# Mutations in an antibody Fv modelled against SdhE

The target is FAD assembly factor SdhE from Gammaproteobacteria.

Target sequence: MSRLRWRCRRGMRELDLLLEHFLAGGYGALDDAGRKRFEELLGEQDDILFGWFYQGEMPADAEMARLVEQIRNDFGLSR

Starting Fv, with heavy (HC) and light (LC) chains each numbered sequentially: VH: EVQLQQSGPVLVKPGASVKISCKASGYDVTDDYMHWVRQSNGKSLEWIGRINFYDGKTSYKHNFKDKASLTVDKSSSTAYMELHSLTSEDSAVYYCARHFGDYWGQGTTLTVSS VL: QAVVTQESALTTSPGETVTLTCRSSTGAVTEGHFANWVQEKPDHLFTGLIAGTRIRFPGVPARFSGSLIGDKAALTITGAQTEDEAIYFCALPEGYTDVFGGGTKLTVL

The two are predicted to dock like this:
Amino acid sequence: MSRLRWRCRRGMRELDLLLEHFLAGGYGALDDAGRKRFEELLGEQDDILFGWFYQGEMPADAEMARLVEQIRNDFGLSR
Amino acid sequence: EVQLQQSGPVLVKPGASVKISCKASGYDVTDDYMHWVRQSNGKSLEWIGRINFYDGKTSYKHNFKDKASLTVDKSSSTAYMELHSLTSEDSAVYYCARHFGDYWGQGTTLTVSS
Amino acid sequence: QAVVTQESALTTSPGETVTLTCRSSTGAVTEGHFANWVQEKPDHLFTGLIAGTRIRFPGVPARFSGSLIGDKAALTITGAQTEDEAIYFCALPEGYTDVFGGGTKLTVL
Repeated sequence: MSRLRWRCRRGMRELDLLLEHFLAGGYGALDDAGRKRFEELLGEQDDILFGWFYQGEMPADAEMARLVEQIRNDFGLSR
Repeated sequence: EVQLQQSGPVLVKPGASVKISCKASGYDVTDDYMHWVRQSNGKSLEWIGRINFYDGKTSYKHNFKDKASLTVDKSSSTAYMELHSLTSEDSAVYYCARHFGDYWGQGTTLTVSS
Repeated sequence: QAVVTQESALTTSPGETVTLTCRSSTGAVTEGHFANWVQEKPDHLFTGLIAGTRIRFPGVPARFSGSLIGDKAALTITGAQTEDEAIYFCALPEGYTDVFGGGTKLTVL
């Protein structure tokens, strides 16, 4: 948890609050594959993540795209 | 209870340097950022910069890159801002604020007077 | 560099609903602008109210809400109280930085 929280603190408030909100919410409902995919997501560059969460860009991988949508919905972002 | 306690008011002459402290308590500062903001002439807020407690990584507003130097001491949960080559235009109240802006320090009044 | 614009002053009465707005010079305020709201009470007492357009911080009264209205971010106080008399700043992050509005002085008579 504390290492995972550290990886969510990227210094960009738009990402940091959204990711921390997910850790406190929907993360707990993820299965093992979902949790591993979340760790892969945290390996992305900040500008890529900003594009996925806020600019309508989509990951190429369908399961990653579903996770991105889940995180967006958990935070309450409109489509 | 989260608190950000800043060092007291400072009166200095032009050309001096000062160091302002911000001691965090009531939460774990590990991996957190501290932001610095100043309020000039009663209303205007300007973001100065931020620093990560874990690795000391900083970002500054362009116009403050040569004015401010941010450091941290993780063992005391204290962030520092050093201000260099002070002029009367630097007279303001300086604040530290938690990363999300929910808690702010009480402010440090800096007066630069000839 | 974006300029963030707020009403300079507004007046309301106890029990009334009042809305403060926040405009960006770069265009419509969207979720990605990540609007934040901060309250300044007398003797430089700053407290965060809202982050990410609508997320209230713990301990912030429910009468405060954030939203997007048209092309602006908005802070609405539903049932204003005399203690809500304060200056309210909007901030729009740009990457790792912040751009503050000029603040709205709210008077509650």

All structures and binding outcomes described here are computed, and none is measured.

## CDR-H1 and the CDR3 loops

Trial 1 tests HC D31N with LC Y96T/D98N. HC D31 hydrogen-bonds to target W6, LC Y96 lies against target G11 and M12 and hydrogen-bonds to target D46, and LC D98 forms a salt bridge with target R13. With these mutations, predicted affinity falls. No reliable pose emerges, but removing acidic groups and a long aromatic side chain may suit this arginine-rich surface poorly.

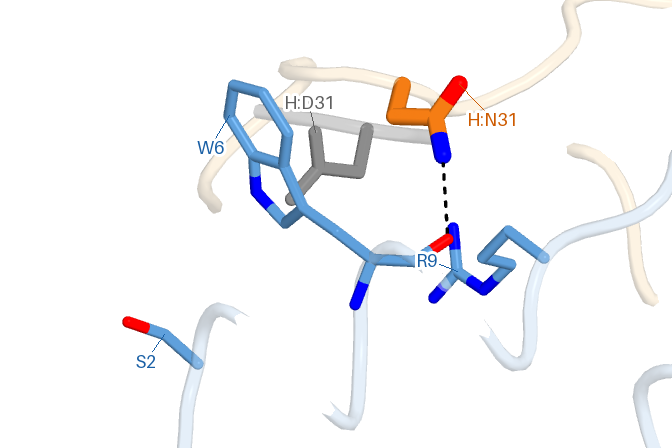
HC D31N near target S2, W6 and R9, with the old side chain gray, the new one orange and target residues blue. Each close-up shows one of several predicted models, with close polar atoms joined by dashes; the description keeps to bonds found in a majority of the models.

Trial 2 tests HC D32V/F100I. HC D32 pairs with target R9, while HC F100 rests on target R9, D16 and L17. The combination makes for a worse binder in the model. The complex is too uncertain to interpret, although valine cannot replace the aspartate's salt bridge.

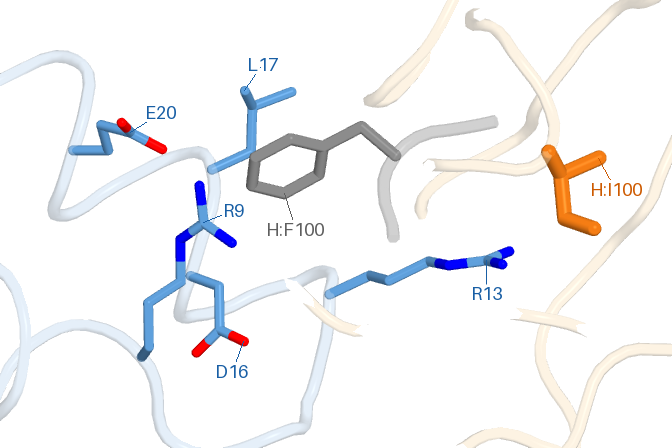
HC F100I, overlaid on the earlier design's pose, near target R9, R13, D16 and L17.

Trial 3 combines HC D31V/H99Y with LC D98G. HC D31 and LC D98 engage target W6 and R13, respectively, and HC H99 hydrogen-bonds to target D16 and, through backbone, R13. The variant's computed affinity is lower than that of the parent sequence. Its placement is unresolved, and disruption of the polar network around target R13 is one possible cause.

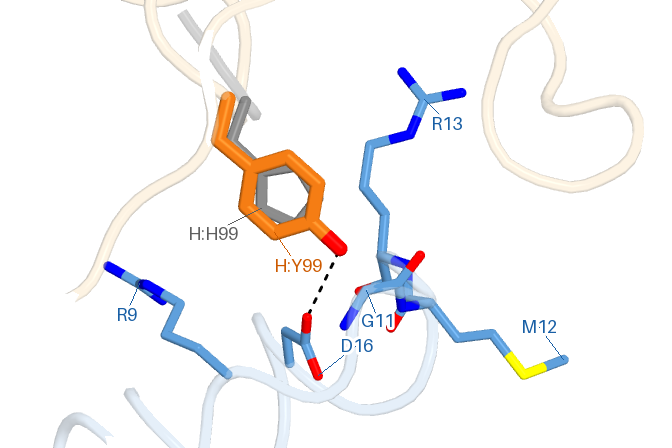
HC H99Y near target G11, R13 and D16.

## Around target R13 and E14

Trial 4 pairs HC H35W with LC A51I. HC H35 hydrogen-bonds to target R13, and the framework residue LC A51 grazes target L17. These mutations produce essentially no net change in predicted binding, and neither is kept. Tryptophan lies against target R13 without the hydrogen bond, isoleucine packs against target L17, and HC D31 loses its bond to target W6. Gains and losses may cancel.

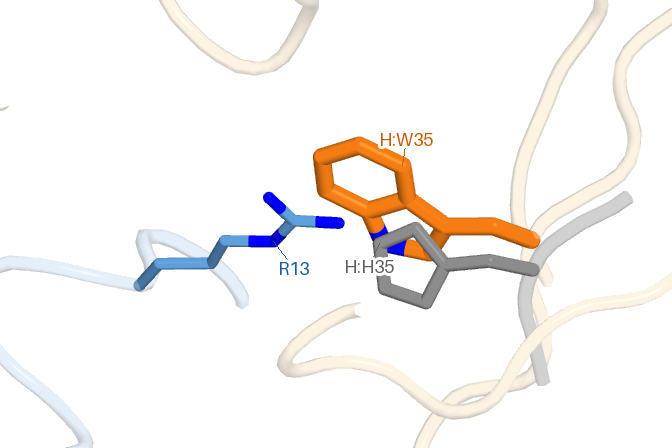
HC H35W beside target R13.

Trial 5 combines HC D31V with LC E94Y/G95F. HC D31 bonds to target W6, LC E94 has no persistent contact, and LC G95 only brushes target M12 and E14. The set is predicted to favor complex formation and becomes the parent sequence. HC V31 packs against target W6, while LC Y94 makes little contact. LC F95 covers target M12 and forms a backbone hydrogen bond with target E14. Added nonpolar contact probably helps, though no single mutation is isolated.

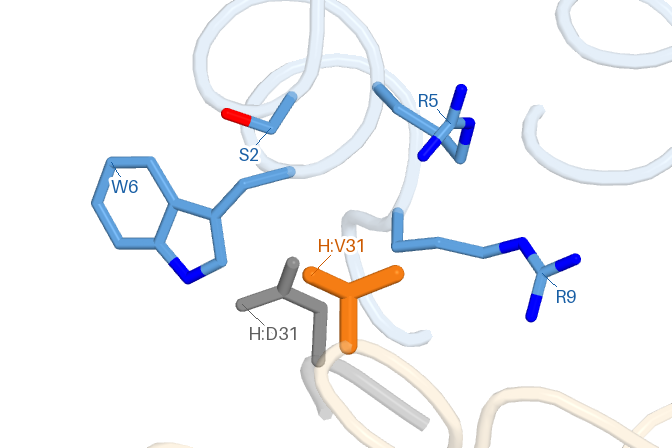
HC D31V near target R5, W6 and R9.

## Around target G11 and M12

Trial 6 tests HC V31D/Y33I with LC G32S. HC V31 rests on target W6, HC Y33 spans target R9 to G11 and hydrogen-bonds to the G11 backbone, and LC G32 skims target E14, F50 and Y54. The variant underperforms the parent sequence in predicted binding. HC D31 gains a salt bridge with target R5, and LC S32 meets target F50 and Y54. However, HC I33 reaches only target R9, and HC D32 loses its salt bridge there. A weaker hold on this loop may outweigh the additions.

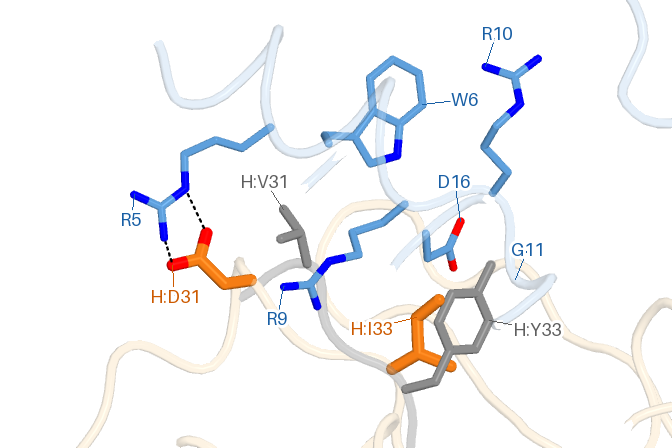
HC Y33I/V31D near target R5, W6, R9, R10 and G11.

Trial 7 pairs HC D28W with LC Y96L. HC D28 is in marginal contact with target R5, and LC Y96 bridges target G11, M12 and D46. With this pair introduced, computed affinity falls sharply. No dependable pose results. As in trial 1, LC position 96 loses its ring and its bond to target D46, suggesting that tyrosine matters, although losing the acid near target R5 may also contribute.

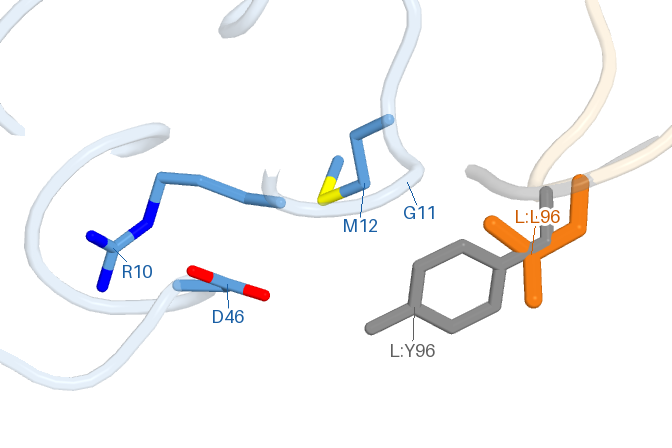
LC Y96L near target G11, M12 and D46.

Trial 8 tests HC R50H alone, at a CDR-H2 residue that now makes only slight contact with target G11. It makes for a better predicted binder and is carried forward. Histidine packs against the glycine, and HC D55 gains packing and a hydrogen bond with target W6, although contacts from HC H99 to target R13 and LC E31 to target L77 recede. A compact, largely neutral ring probably suits a glycine flanked by arginines better than another long cation does.

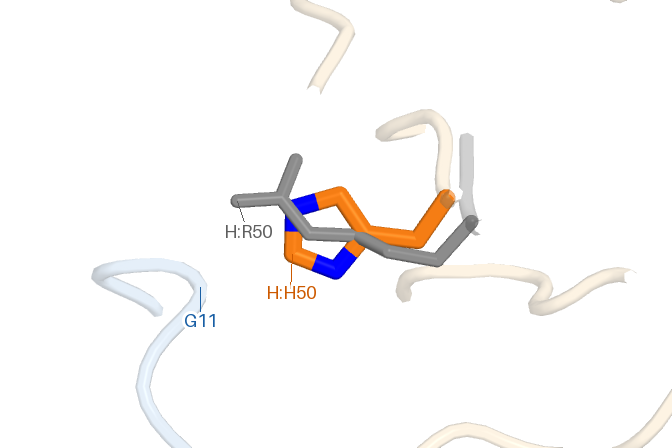
HC R50H beside target G11.

Trial 9 applies the reversions HC V31D and LC F95G. HC V31 contacts target R5 and W6, and LC F95 contacts target M12 and D47. Modelled affinity is lower than in the parent sequence. Aspartate keeps the valine's partners, whereas glycine scarcely reaches target M12 and E14. This points to the phenylalanine as the larger contributor, without excluding the valine.

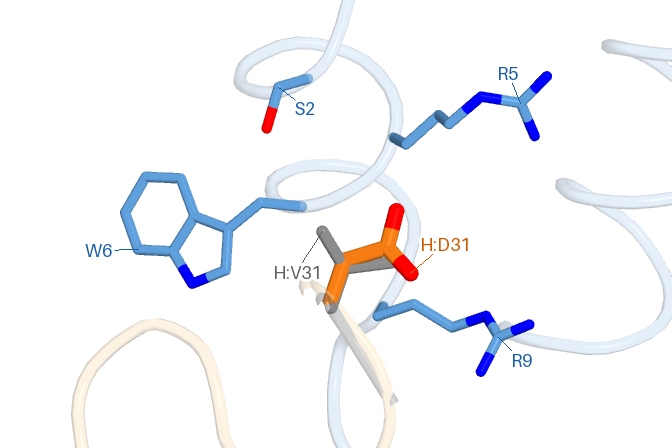
HC V31D near target R5, W6 and R9.

Trial 10 pairs HC Y33F with LC F95P. HC Y33 lies along target R9 to G11, bonded to the G11 backbone, and LC F95 lies against target M12 and D47. Together the mutations produce a large loss in predicted binding. HC F33 keeps target R10 and G11 but lacks the hydrogen bond, LC P95 makes no lasting contact, and HC D55 releases target W6. A loosened grip on both sides of the target loop is a plausible explanation.

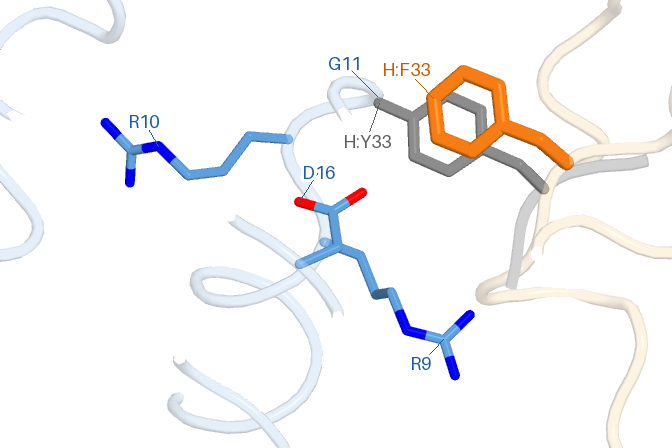
HC Y33F near target R9, R10 and G11.

Trial 11 tests HC Y33W/N52K/H99K. HC Y33 covers target R9 to G11, HC N52 grazes target W6 and R9, and HC H99 bonds to target R13 and D16. The set is predicted to strongly disfavor complex formation. No credible pose is obtained. Crowding by tryptophan, repulsion near the target's arginines and loss of the histidine's contacts are all possible causes.

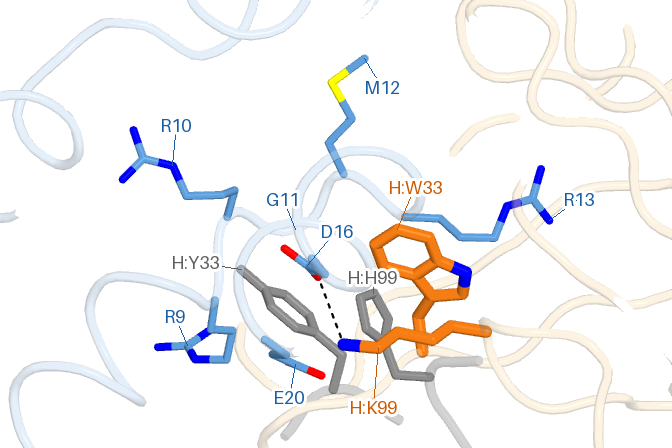
HC H99K/Y33W near target R9, G11, R13 and D16.

## Around target L17 and the edges of the site

Trial 12 pairs HC F100K with LC P93S. HC F100 packs against target R9, R13, D16 and L17, and LC P93 against target E14. In predicted binding, the variant far outperforms the parent sequence and replaces it. Both new side chains touch the target only lightly. HC H50 gains a hydrogen bond to the target G11 backbone, HC H99 settles against target R13 and LC E31 against target Y54, while HC H35 loses its bond to target R13. The loops may seat better, but the contacts do not explain so large a gain.

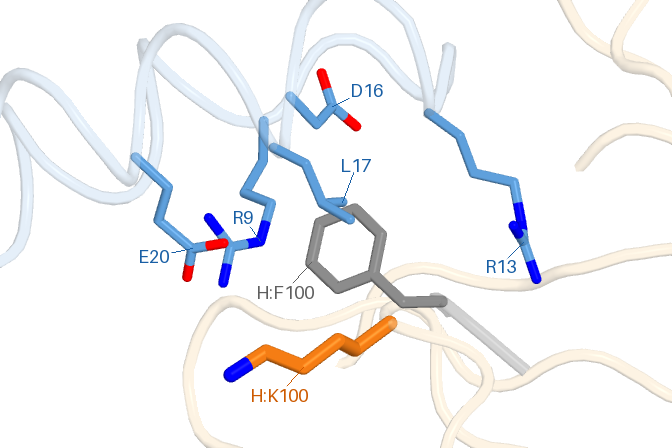
HC F100K near target R13, D16, L17 and E20.

Trial 13 tests LC E31F, at a residue that contacts target Y54 and L77 and hydrogen-bonds to target S78. Predicted affinity holds roughly steady, and the glutamate is retained. Phenylalanine keeps the packing but loses the bonding to target S78, while LC R54 gains a hydrogen bond to the target G76 backbone. This edge appears to accept either chemistry.

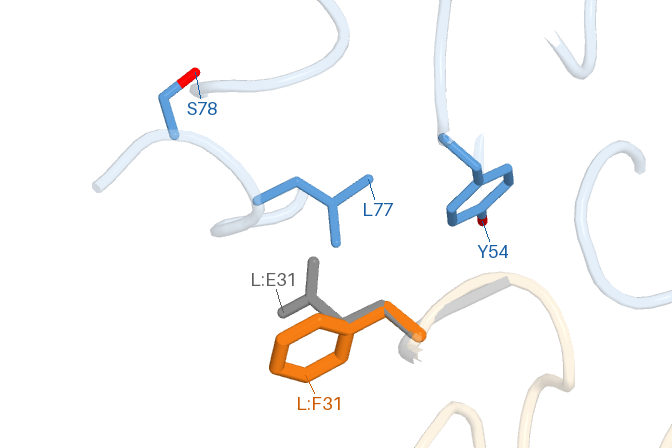
LC E31F near target Y54, L77 and S78.

Trial 14 pairs HC Y54V with LC G32M. HC Y54 rests on target W6, and LC G32 skims target E14, F50 and Y54. The pair makes for a much worse binder in the model. Valine still meets target W6 and methionine packs against target F50 and Y54, but HC D28 loses a salt bridge with target R5 and HC D55 its bond to target W6. The smaller valine or the bulkier methionine may shift the Fv.

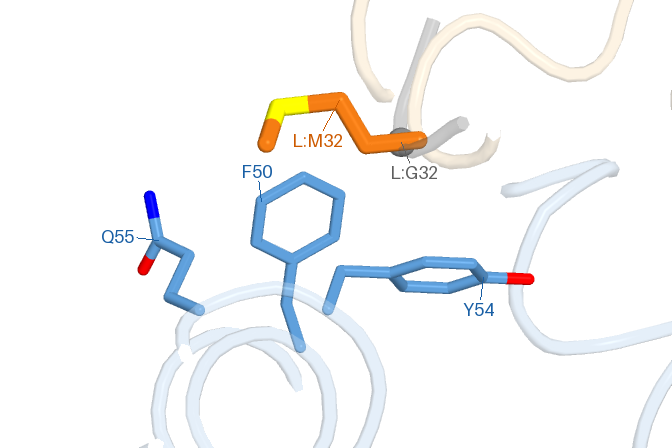
LC G32M near target F50, Y54 and Q55.

Trial 15 combines HC Y54W with LC I55F/S93R. HC Y54 contacts target W6, LC I55 contacts target F75, and LC S93 lies lightly against target R13 and E14. Computed affinity is far lower than in the parent sequence. Tryptophan largely loses target W6, and phenylalanine contacts target H21 and F75. LC R93 pairs with target E14 but brings positive charge close to target R13. That repulsion may contribute, along with lost contacts at target R5 and G11.

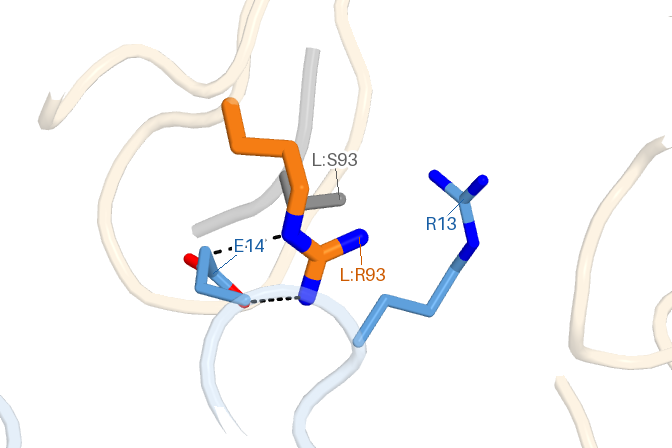
LC S93R beside target R13 and E14.

## The final design

The best design comes from trial 12 and carries HC D31V/R50H/F100K and LC P93S/E94Y/G95F. It has a confidently modelled interface and is predicted to bind far better than the starting Fv.

Final sequence: VH: EVQLQQSGPVLVKPGASVKISCKASGYDVTVDYMHWVRQSNGKSLEWIGHINFYDGKTSYKHNFKDKASLTVDKSSSTAYMELHSLTSEDSAVYYCARHKGDYWGQGTTLTVSS VL: QAVVTQESALTTSPGETVTLTCRSSTGAVTEGHFANWVQEKPDHLFTGLIAGTRIRFPGVPARFSGSLIGDKAALTITGAQTEDEAIYFCALSYFYTDVFGGGTKLTVL

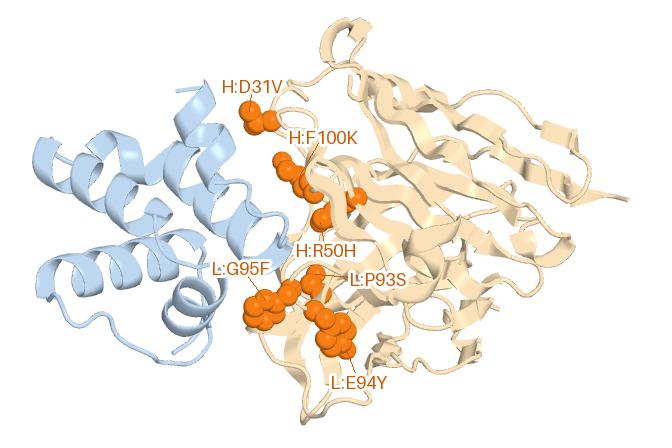
The final complex, with the target pale blue, the binder pale orange and side chains that differ from the start as orange spheres.

## What the predictions favor

The predictions favor acidic partners for the target's arginines: HC D28 for R5, HC D32 for R9 and LC D98 for R13. Around target G11 and M12 they favor rings, namely HC Y33, HC H50, LC F95 and LC Y96, the last also bonding to target D46. HC H99 supplies hydrogen bonds to target R13 and D16. Target W6 is held by nonpolar HC V31, aromatic HC Y54 and hydrogen-bonding HC D55, and target F75 by hydrophobic LC F34 and I55. HC K100 and LC S93 are favored as a pair, whereas LC position 31 accepts glutamate or phenylalanine.

The results argue against replacing the tyrosines at HC 33, HC 54 and LC 96, removing the ring at LC 95, enlarging LC G32, or placing cations at HC 52, HC 99 or LC 93. These cautions are inferences, since each of those mutations is tested alongside others.